Q: What is the target?

A: It is an anti-sigma-factor antagonist from Streptomyces, or possibly one domain of it. The binder, an antibody Fv, sits against a mostly helical face and the loops beside it.

Q: Here is the target sequence: MISAVPSPDDAEPPAAVPVVAEFERSGCWVVQAQGALDSDTVDPLYLAMWQAAACHDVVVLDAGAVTFGDSSFLGLLIQVHQQTRLRIAAPGTALRRLFSMAGVDAVLECHPTLEEALAAPR

And here is the starting binder: VH: QVQLVQSGAEVKKPGASVKVSCKASGYQFTDYTIHWVRQAPGQGLEWMGQINIKRDLISYHQNFKDRVTMTRDTSISTAYMELSRLRSDDTAVYYCARAGNVPKTGLFADIWGQGTTVTVSS VL: DIVMSQSPSSLSASVGDRVTITCKSSQSLLSPFNRKYALAWYQQKPGKSPKLLIYWASTRESGVPDRFSGSGSGTDFTLTISSLQPEDFATYYCQQNYFFFTFGQGTKLEIK

This is the structural model for those sequences.
């Protein structure tokens, strides 16, 4: 029947779940995201962020494990930004490039680390 | 019965300030965002900024950020736009408009105030 | 800013004509929320406030006659008036709300 084990080098890694965790810390609601966020993957994050915006005055997106974002991800961030105070923690090089190319780096409140995002004044 | 009623026309000299009010009725004021849009004579619509009423979250268009202040008083269901250091090219009709805070209710300006004419002349 | 370009800037037409106004955006307006386009059309008559006609590119606002229809996708959008009435002579604006608000420069529709 089957006798071959696929090589680990040939296998695609499993798709990461876009939302890793949600929790309250330092008066902020934190949504921790991961992976590549595009129109095919963004929906669970979209739902989490909209619920957070409806319920909380300050929402922190922990983006430290986000490897890619497209216009779907950016649209989510801009819409949430209009509904609650949104902070982006630890955006990597890919996200910082996306924000710069879209001209929103002066609009979105970005912090280099989650700790700094949590400590920022309201 | 949903309506936005704006303060009356203003004539100002260059260098002065103007504060336009926008009173909401017939709906829950805090469930919406108020947008400010102006229209110079014979010209198109120009977005100036917005205020999320519930959260007191404000976004200004870059062209106005140094001269405009948007505020609201939820106790009287009223939004305000103040434009300072007026110049002759600020002569326009100034509109307030509401848009929903969530995609389900629509993020489009469905109700507009009647407009406030501001004339800036020496 | 997302740039919105309308054409034509003006046109003349007769009662009963079918007219088409186009609007192009500098980027896709596809919203991840509902997979609809964040585009609206407004009508403005002289001395009056704008009136919402179409939202989500193709959804007619309540009370808007069915001769008004919107279509398009991606970056290219169209407002169609299937049979002009005397009350339709106005200026028409497209508007995106994908990224704050941006209005097209307007299309003035005049009676021939």
């Amino acid at each position: 029947m089957i006798s071959a084990v696929p090589s680990p080098d040939d296998a695609e890694p499993p798709a990461a779940v876009p939302v890793v965790a949600e929790f309250e810390r330092s008066g902020c609601w934190v949504v921790q995201a991961q992976g590549a966020l595009d129109s095919d993957t963004v929906d669970p994050l979209y739902l989490a962020m909209w619920q957070a915006a409806a319920c909380h005055d300050v929402v922190v997106l922990d983006a430290g494990a986000v490897t890619f974002g497209d216009s779907s991800f950016l649209g989510l961030l801009i819409q949430v930004h209009q509904q609650t105070r949104l902070r982006i923690a630890a955006p990597g090089t890919a996200l910082r490039r996306l924000f710069s190319m879209a001209g929103v780096d002066a609009v979105l409140e970005c912090h280099p680390t989650l700790e700094e995002a949590l400590a920022a004044p309201r | 019965q949903v309506q936005l009623v704006q303060s009356g026309a203003e004539v100002k000299k260059p260098g002065a300030s103007v504060k336009v009010s926008c009173k909401a009725s017939g709906y829950q004021f805090t469930d919406y965002t108020i947008h400010w849009v102006r229209q110079a004579p014979g010209q198109g619509l120009e977005w100036m900024g917005q205020i999320n009423i519930k959260r007191d979250l404000i976004s200004y268009h870059q062209n106005f950020k140094d001269r405009v202040t948007m505020t609201r008083d939820t106790s009287i269901s009223t939004a305000y736009m103040e434009l300072s250091r007026l110049r002759s090219d600020d002569t326009a009709v100034y509109y307030c408009a509401r848009a929903g805070n969530v995609p389900k209710t629509g993020l489009f300006a469905d109700i507009w105030g009647q407009g406030t004419t501001v004339t800036v002349s020496s | 800013d997302i740039v919105m370009s309308q054409s034509p800037s003006s046109l003349s037409a007769s009662v009963g004509d079918r007219v088409t106004i186009t609007c192009k955006s500098s980027q896709s307006l596809l919203s991840p929320f509902n997979r609809k386009y964040a585009l609206a059309w407004y009508q403005q008559k002289p001395g009056k406030s704008p009136k919402l006609l179409i939202y989500w590119a193709s959804t007619r606002e309540s009370g808007v006659p069915d001769r008004f229809s919107g279509s398009g996708s991606g970056t290219d959008f169209t407002l169609t008036i299937s049979s002009l009435q005397p009350e339709d002579f106005a200026t028409y604006y497209c508007q995106q709300n994908y990224f704050f608000f941006t209005f097209g420069q307007g299309t003035k529709l005049e009676i021939k």

How should I read what follows?

A: All structures and binding outcomes here are computed predictions, and none is measured in an assay. H: and L: mark the binder's heavy and light chains, while target residues have no prefix. Numbering runs sequentially along each chain. Each variant is built on and compared with the template, the best design so far.

Q: L:Ser31, in CDR-L1, only grazes Tyr46 and Gln79. Is the L:S31F variant predicted to weaken or strengthen the association with the target?

A: To strengthen it, and it becomes the template. The phenylalanine rests against both residues, while L:Pro32 gains contact with Val42 and L:Phe33 with Leu47. The ring probably fills space that serine leaves open.

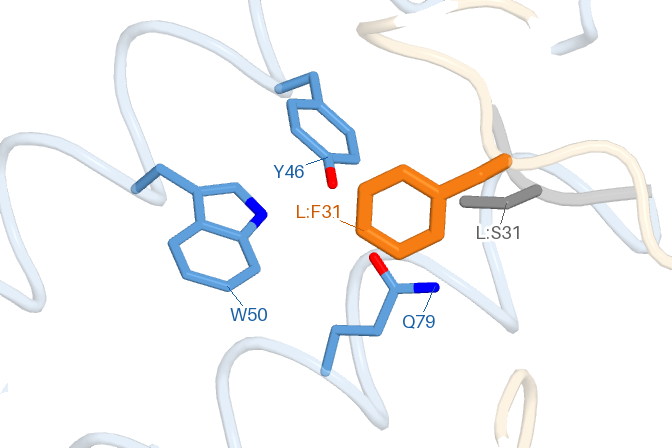
L:S31F beside Tyr46, Trp50 and Gln79, with the old side chain gray, the new one orange and target residues blue. Throughout, dashed lines are the polar contacts of just the one model drawn; a bond that most other predictions lack is treated as absent in the text.

Q: H:Asn52, in CDR-H2, hydrogen-bonds to Gln83 and the backbone of Gln82. Is the H:N52V variant expected to bind worse?

A: Yes, worse. Valine only brushes those glutamines, and the surrounding bonds to Gln82 rearrange. Its side chain cannot form hydrogen bonds, which likely makes it a poor match for this polar spot.

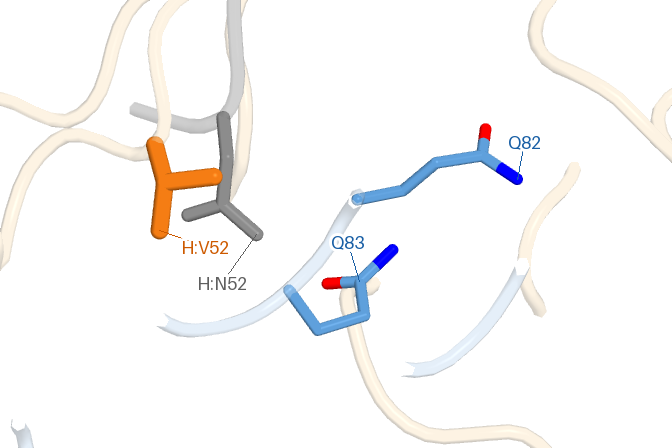
H:N52V with Gln82 and Gln83.

Q: L:Phe99, in CDR-L3, lies against Leu74 and Ile78. Does L:F99V bring stronger predicted binding than the template's?

A: Yes, stronger, so it is carried forward. Valine touches Gly75 and Ile78, although L:Pro32 leaves Val42 and L:Tyr98 loses its hydrogen bond to the Ser71 backbone. A compact hydrophobic group may fit this helix more comfortably than a ring.

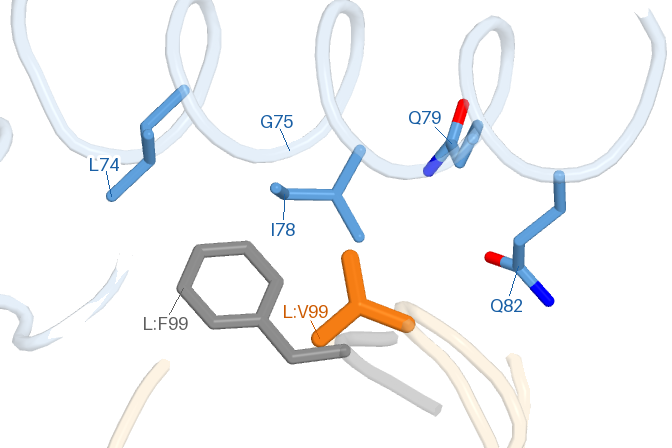
L:F99V with Leu74, Gly75 and Ile78.

Q: H:Asn101, in CDR-H3, leans on Gln83. Does the modelled H:N101Q variant hold the target more tightly?

A: Seemingly not; its grip stays similar, and the template keeps asparagine. Glutamine makes only glancing contact with Trp50 and Gln83, suggesting that close side-chain packing here contributes little.

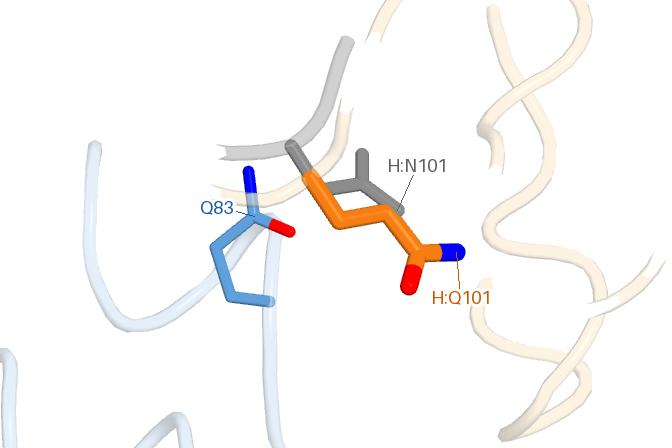
H:N101Q beside Gln83.

Q: H:Arg55, in CDR-H2, forms a salt bridge with Asp57, sits against it and Thr84, and hydrogen-bonds to the backbones of Ala53, Ala54 and Gln83. Predicted gain, loss or no change from H:R55F?

A: A large loss. The binder can no longer be placed reliably, so no new contacts can be described. Phenylalanine has neither arginine's charge nor its side-chain hydrogen-bond donors, which is the likely cause.

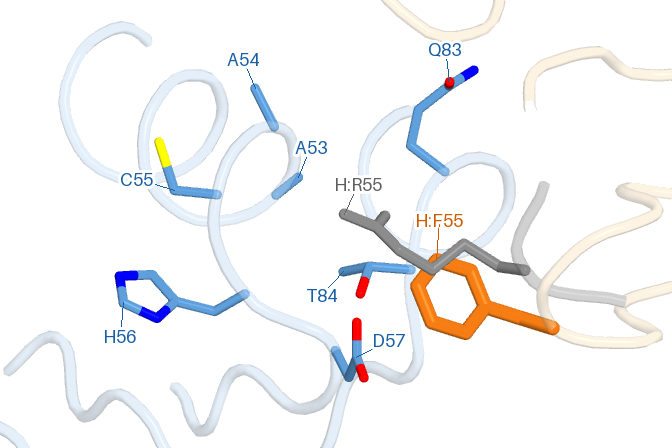
H:R55F with Ala53, Ala54, Asp57 and Gln83.

Q: H:R55N puts a polar residue in place of that same arginine, with its salt bridge and backbone bonds. Does it reduce the predicted affinity?

A: Yes, sharply, and again the binding geometry is uncertain. Asparagine can donate hydrogen bonds but is short and neutral. Together, the two replacements suggest that this position needs arginine's reach, its positive charge or both.

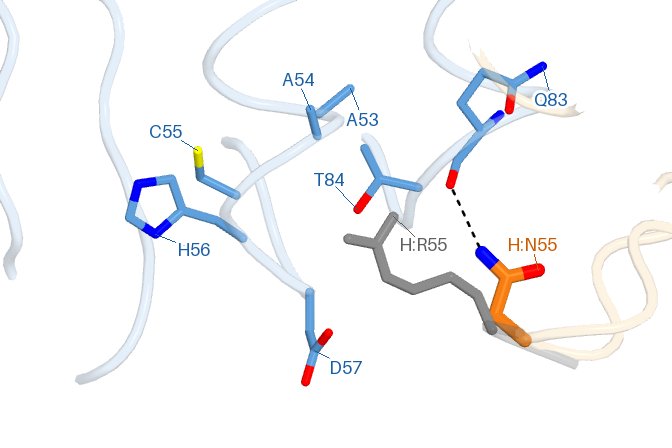
H:R55N with Ala53, Ala54, Asp57 and Gln83.

Q: L:Tyr98, in CDR-L3, touches Gly75 and hydrogen-bonds through its own backbone to Gln79. Does L:Y98L weaken or strengthen the computed association?

A: It strengthens it, and leucine joins the template, nestling against Ser71 and Gly75. Elsewhere, H:Ser59 gains a hydrogen bond to His81, the H:Asn101 backbone gains one to Gln83, and H:Lys65 meets Ala106. In exchange, H:Asn52 loses its bond to Gln83, and H:Arg55 its bond to Ala53 and its packing against Asp57. The smaller side chain may let the whole Fv settle a little differently.

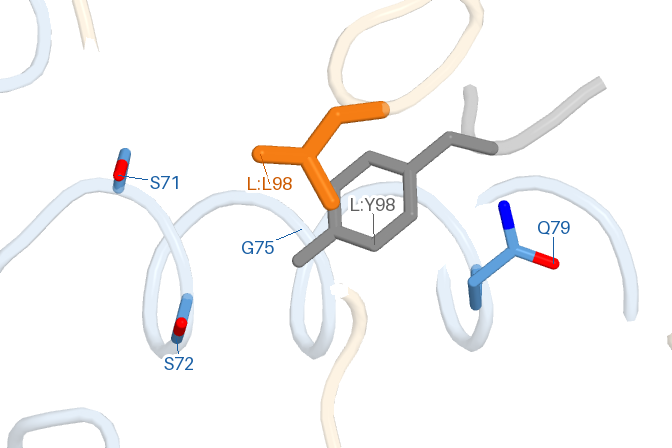
L:Y98L with Ser71, Ser72, Gly75 and Gln79.

Q: L:Pro32, in CDR-L1, rests on Tyr46 and Leu76. Is the L:P32L variant predicted to bind worse?

A: Yes, far worse. Leucine keeps only Tyr46, and the binder shifts on the target. Heavy-chain bonds are reshuffled, with H:Ser59 losing His81. Proline restricts the backbone, so it may hold this loop in a shape that suits the site.

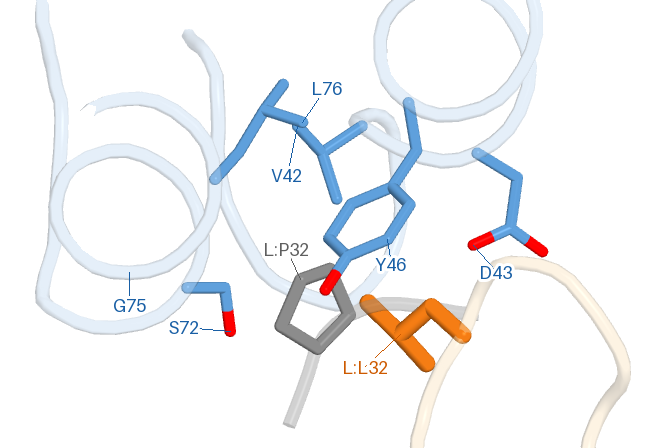
L:P32L with Val42, Tyr46 and Leu76.

Q: L:Phe100, in CDR-L3, is tucked among Ile78, His81, Val104 and Val107. Does the modelled L:F100V variant hold on more tightly?

A: Seemingly not; its grip loosens greatly, and no trustworthy placement emerges. Valine is also hydrophobic, but is probably too small to span this largely nonpolar patch between helix and loop.

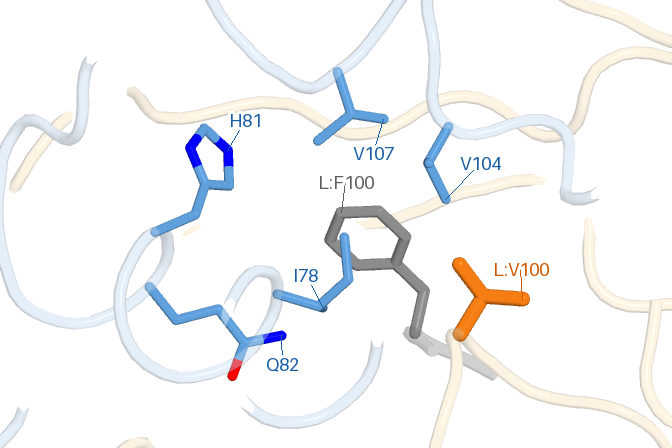
L:F100V with Ile78, His81, Val104 and Val107.

Q: H:Gln50, in CDR-H2, lies against Gln82. Gain, loss or no change in predicted binding from H:Q50G?

A: Essentially no change, and the template stays as it is. Glycine makes no lasting contact, while H:Asn52 and H:Arg55 regain their bonds to Gln83 and Ala53, respectively. The glutamine seems dispensable, or such adjustments offset its loss.

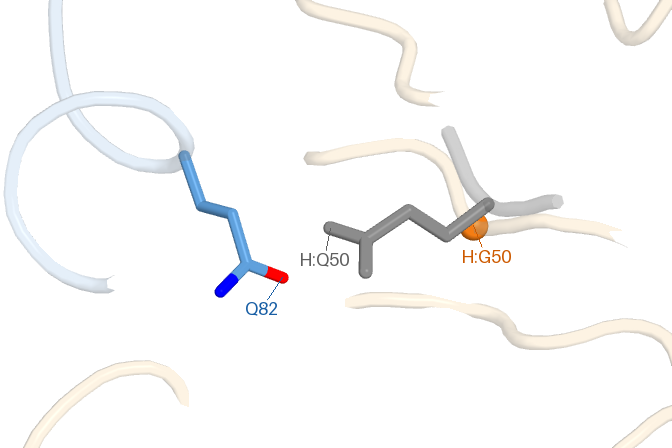
H:Q50G beside Gln82.

Q: H:Pro103, in CDR-H3, sits against Trp50. Does H:P103Y reduce the computed affinity?

A: Yes, greatly. Despite its size, tyrosine hardly meets Trp50. H:Asn101 now touches that tryptophan but loses its backbone bond to Gln83. Proline often fits well against aromatic rings, and here it may also brace the loop.

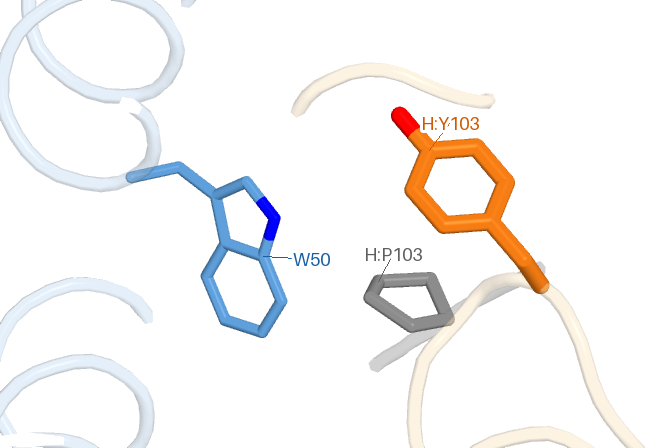
H:P103Y beside Trp50, with the old binder laid onto the new pose.

Q: Back at H:Gln50 and its contact with Gln82, is H:Q50Y expected to weaken or strengthen the association?

A: To weaken it. Tyrosine still touches Gln82. H:Lys65 loses Ala106, but that also happens with glycine, so the contacts do not explain the drop. The position may simply tolerate an empty space better than added bulk.

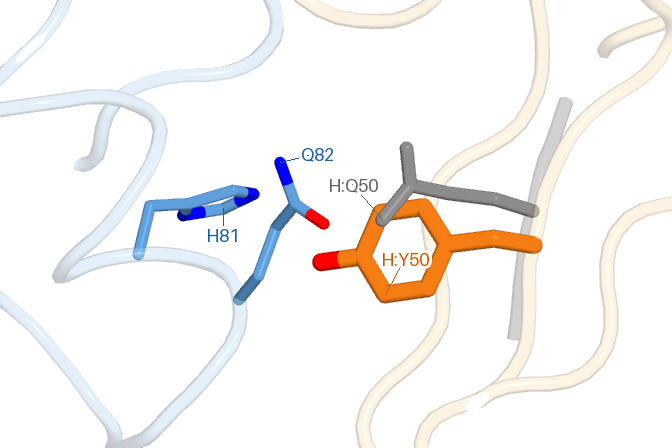
H:Q50Y with His81 and Gln82.

Q: L:Val99 contacts Leu74 and Ile78. Is the L:V99Y variant predicted to bind worse?

A: Yes, worse. Tyrosine touches both of those and Gly75, but H:Ser59 loses its bond to His81 and L:Asp1 its backbone bond to Ala102, even as other contacts form. Since valine also outranks phenylalanine, an aromatic ring here probably disturbs how the binder sits.

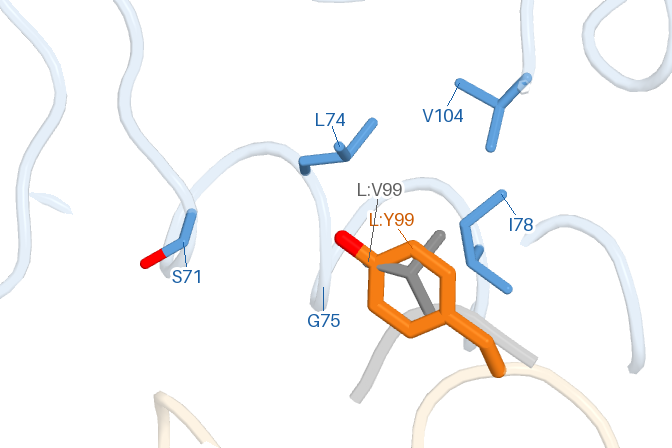
L:V99Y with Leu74, Gly75 and Ile78.

Q: L:Ser28, in CDR-L1, hydrogen-bonds through its backbone to Ser71. Does L:S28N bring stronger predicted binding?

A: No; it roughly matches the template, which keeps serine. Asparagine makes the same bond. Because the main chain supplies it, the side chain plausibly matters little.

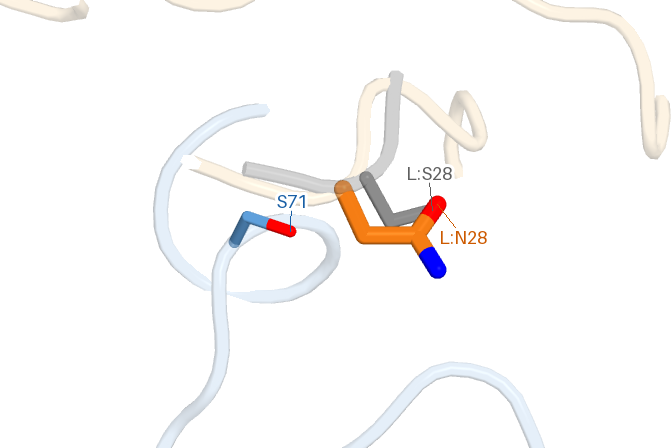
L:S28N beside Ser71.

Q: L:P32F replaces the proline that rests on Tyr46 and Leu76. Does this modelled variant hold the target more tightly?

A: Seemingly not; its grip is far looser. Phenylalanine keeps both partners and adds Ser72 and Gly75, but the backbones of L:Leu30 and L:Phe33 lose their bonds to Ser72 and Asp43, respectively. As with leucine, the likely cost is the loop shape that proline supports, which extra contact does not repay.

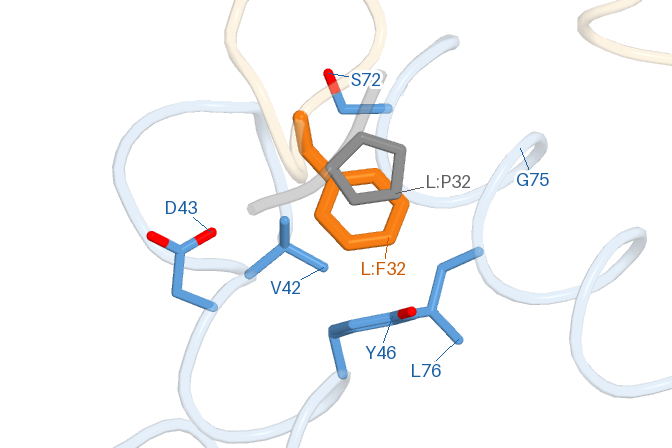
L:P32F with Asp43, Tyr46, Ser72, Gly75 and Leu76.

Q: Which design ranks best overall?

A: The one carrying L:S31F+L:Y98L+L:F99V, which is predicted to bind far better than the start, with a confidently modelled interface.

Its sequence is: VH: QVQLVQSGAEVKKPGASVKVSCKASGYQFTDYTIHWVRQAPGQGLEWMGQINIKRDLISYHQNFKDRVTMTRDTSISTAYMELSRLRSDDTAVYYCARAGNVPKTGLFADIWGQGTTVTVSS VL: DIVMSQSPSSLSASVGDRVTITCKSSQSLLFPFNRKYALAWYQQKPGKSPKLLIYWASTRESGVPDRFSGSGSGTDFTLTISSLQPEDFATYYCQQNLVFFTFGQGTKLEIK

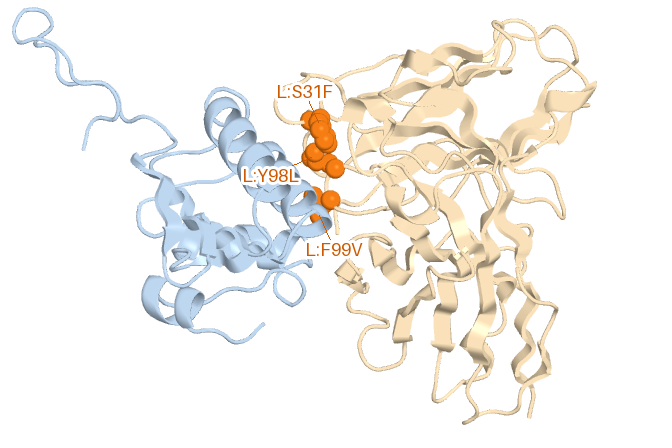
The final complex, with the target pale blue, the binder pale orange and side chains that differ from the start as orange spheres.

Q: What does this target want from a binder?

A: On the heavy chain, the predictions favor long, positively charged H:Arg55 for Asp57 and the nearby backbone, hydrogen-bonding H:Asn52 at Gln82, and H:Pro103 against Trp50. On the light chain, they favor large aromatic side chains in L:Phe31, by Gln79, and L:Phe100, between Ile78 and the Val104 loop. Compact aliphatic L:Leu98 and L:Val99 suit the helix around Gly75, and L:Pro32 suits the spot by Tyr46 and Leu76.

They leave some freedom at L:Ser28 and H:Asn101, and allow H:Gln50 to shrink to glycine but penalize tyrosine there. They argue against replacing either proline with a bulkier residue, neutralizing H:Arg55, making H:Asn52 nonpolar, shrinking L:Phe100, or putting aromatic rings in place of L:Leu98 and L:Val99.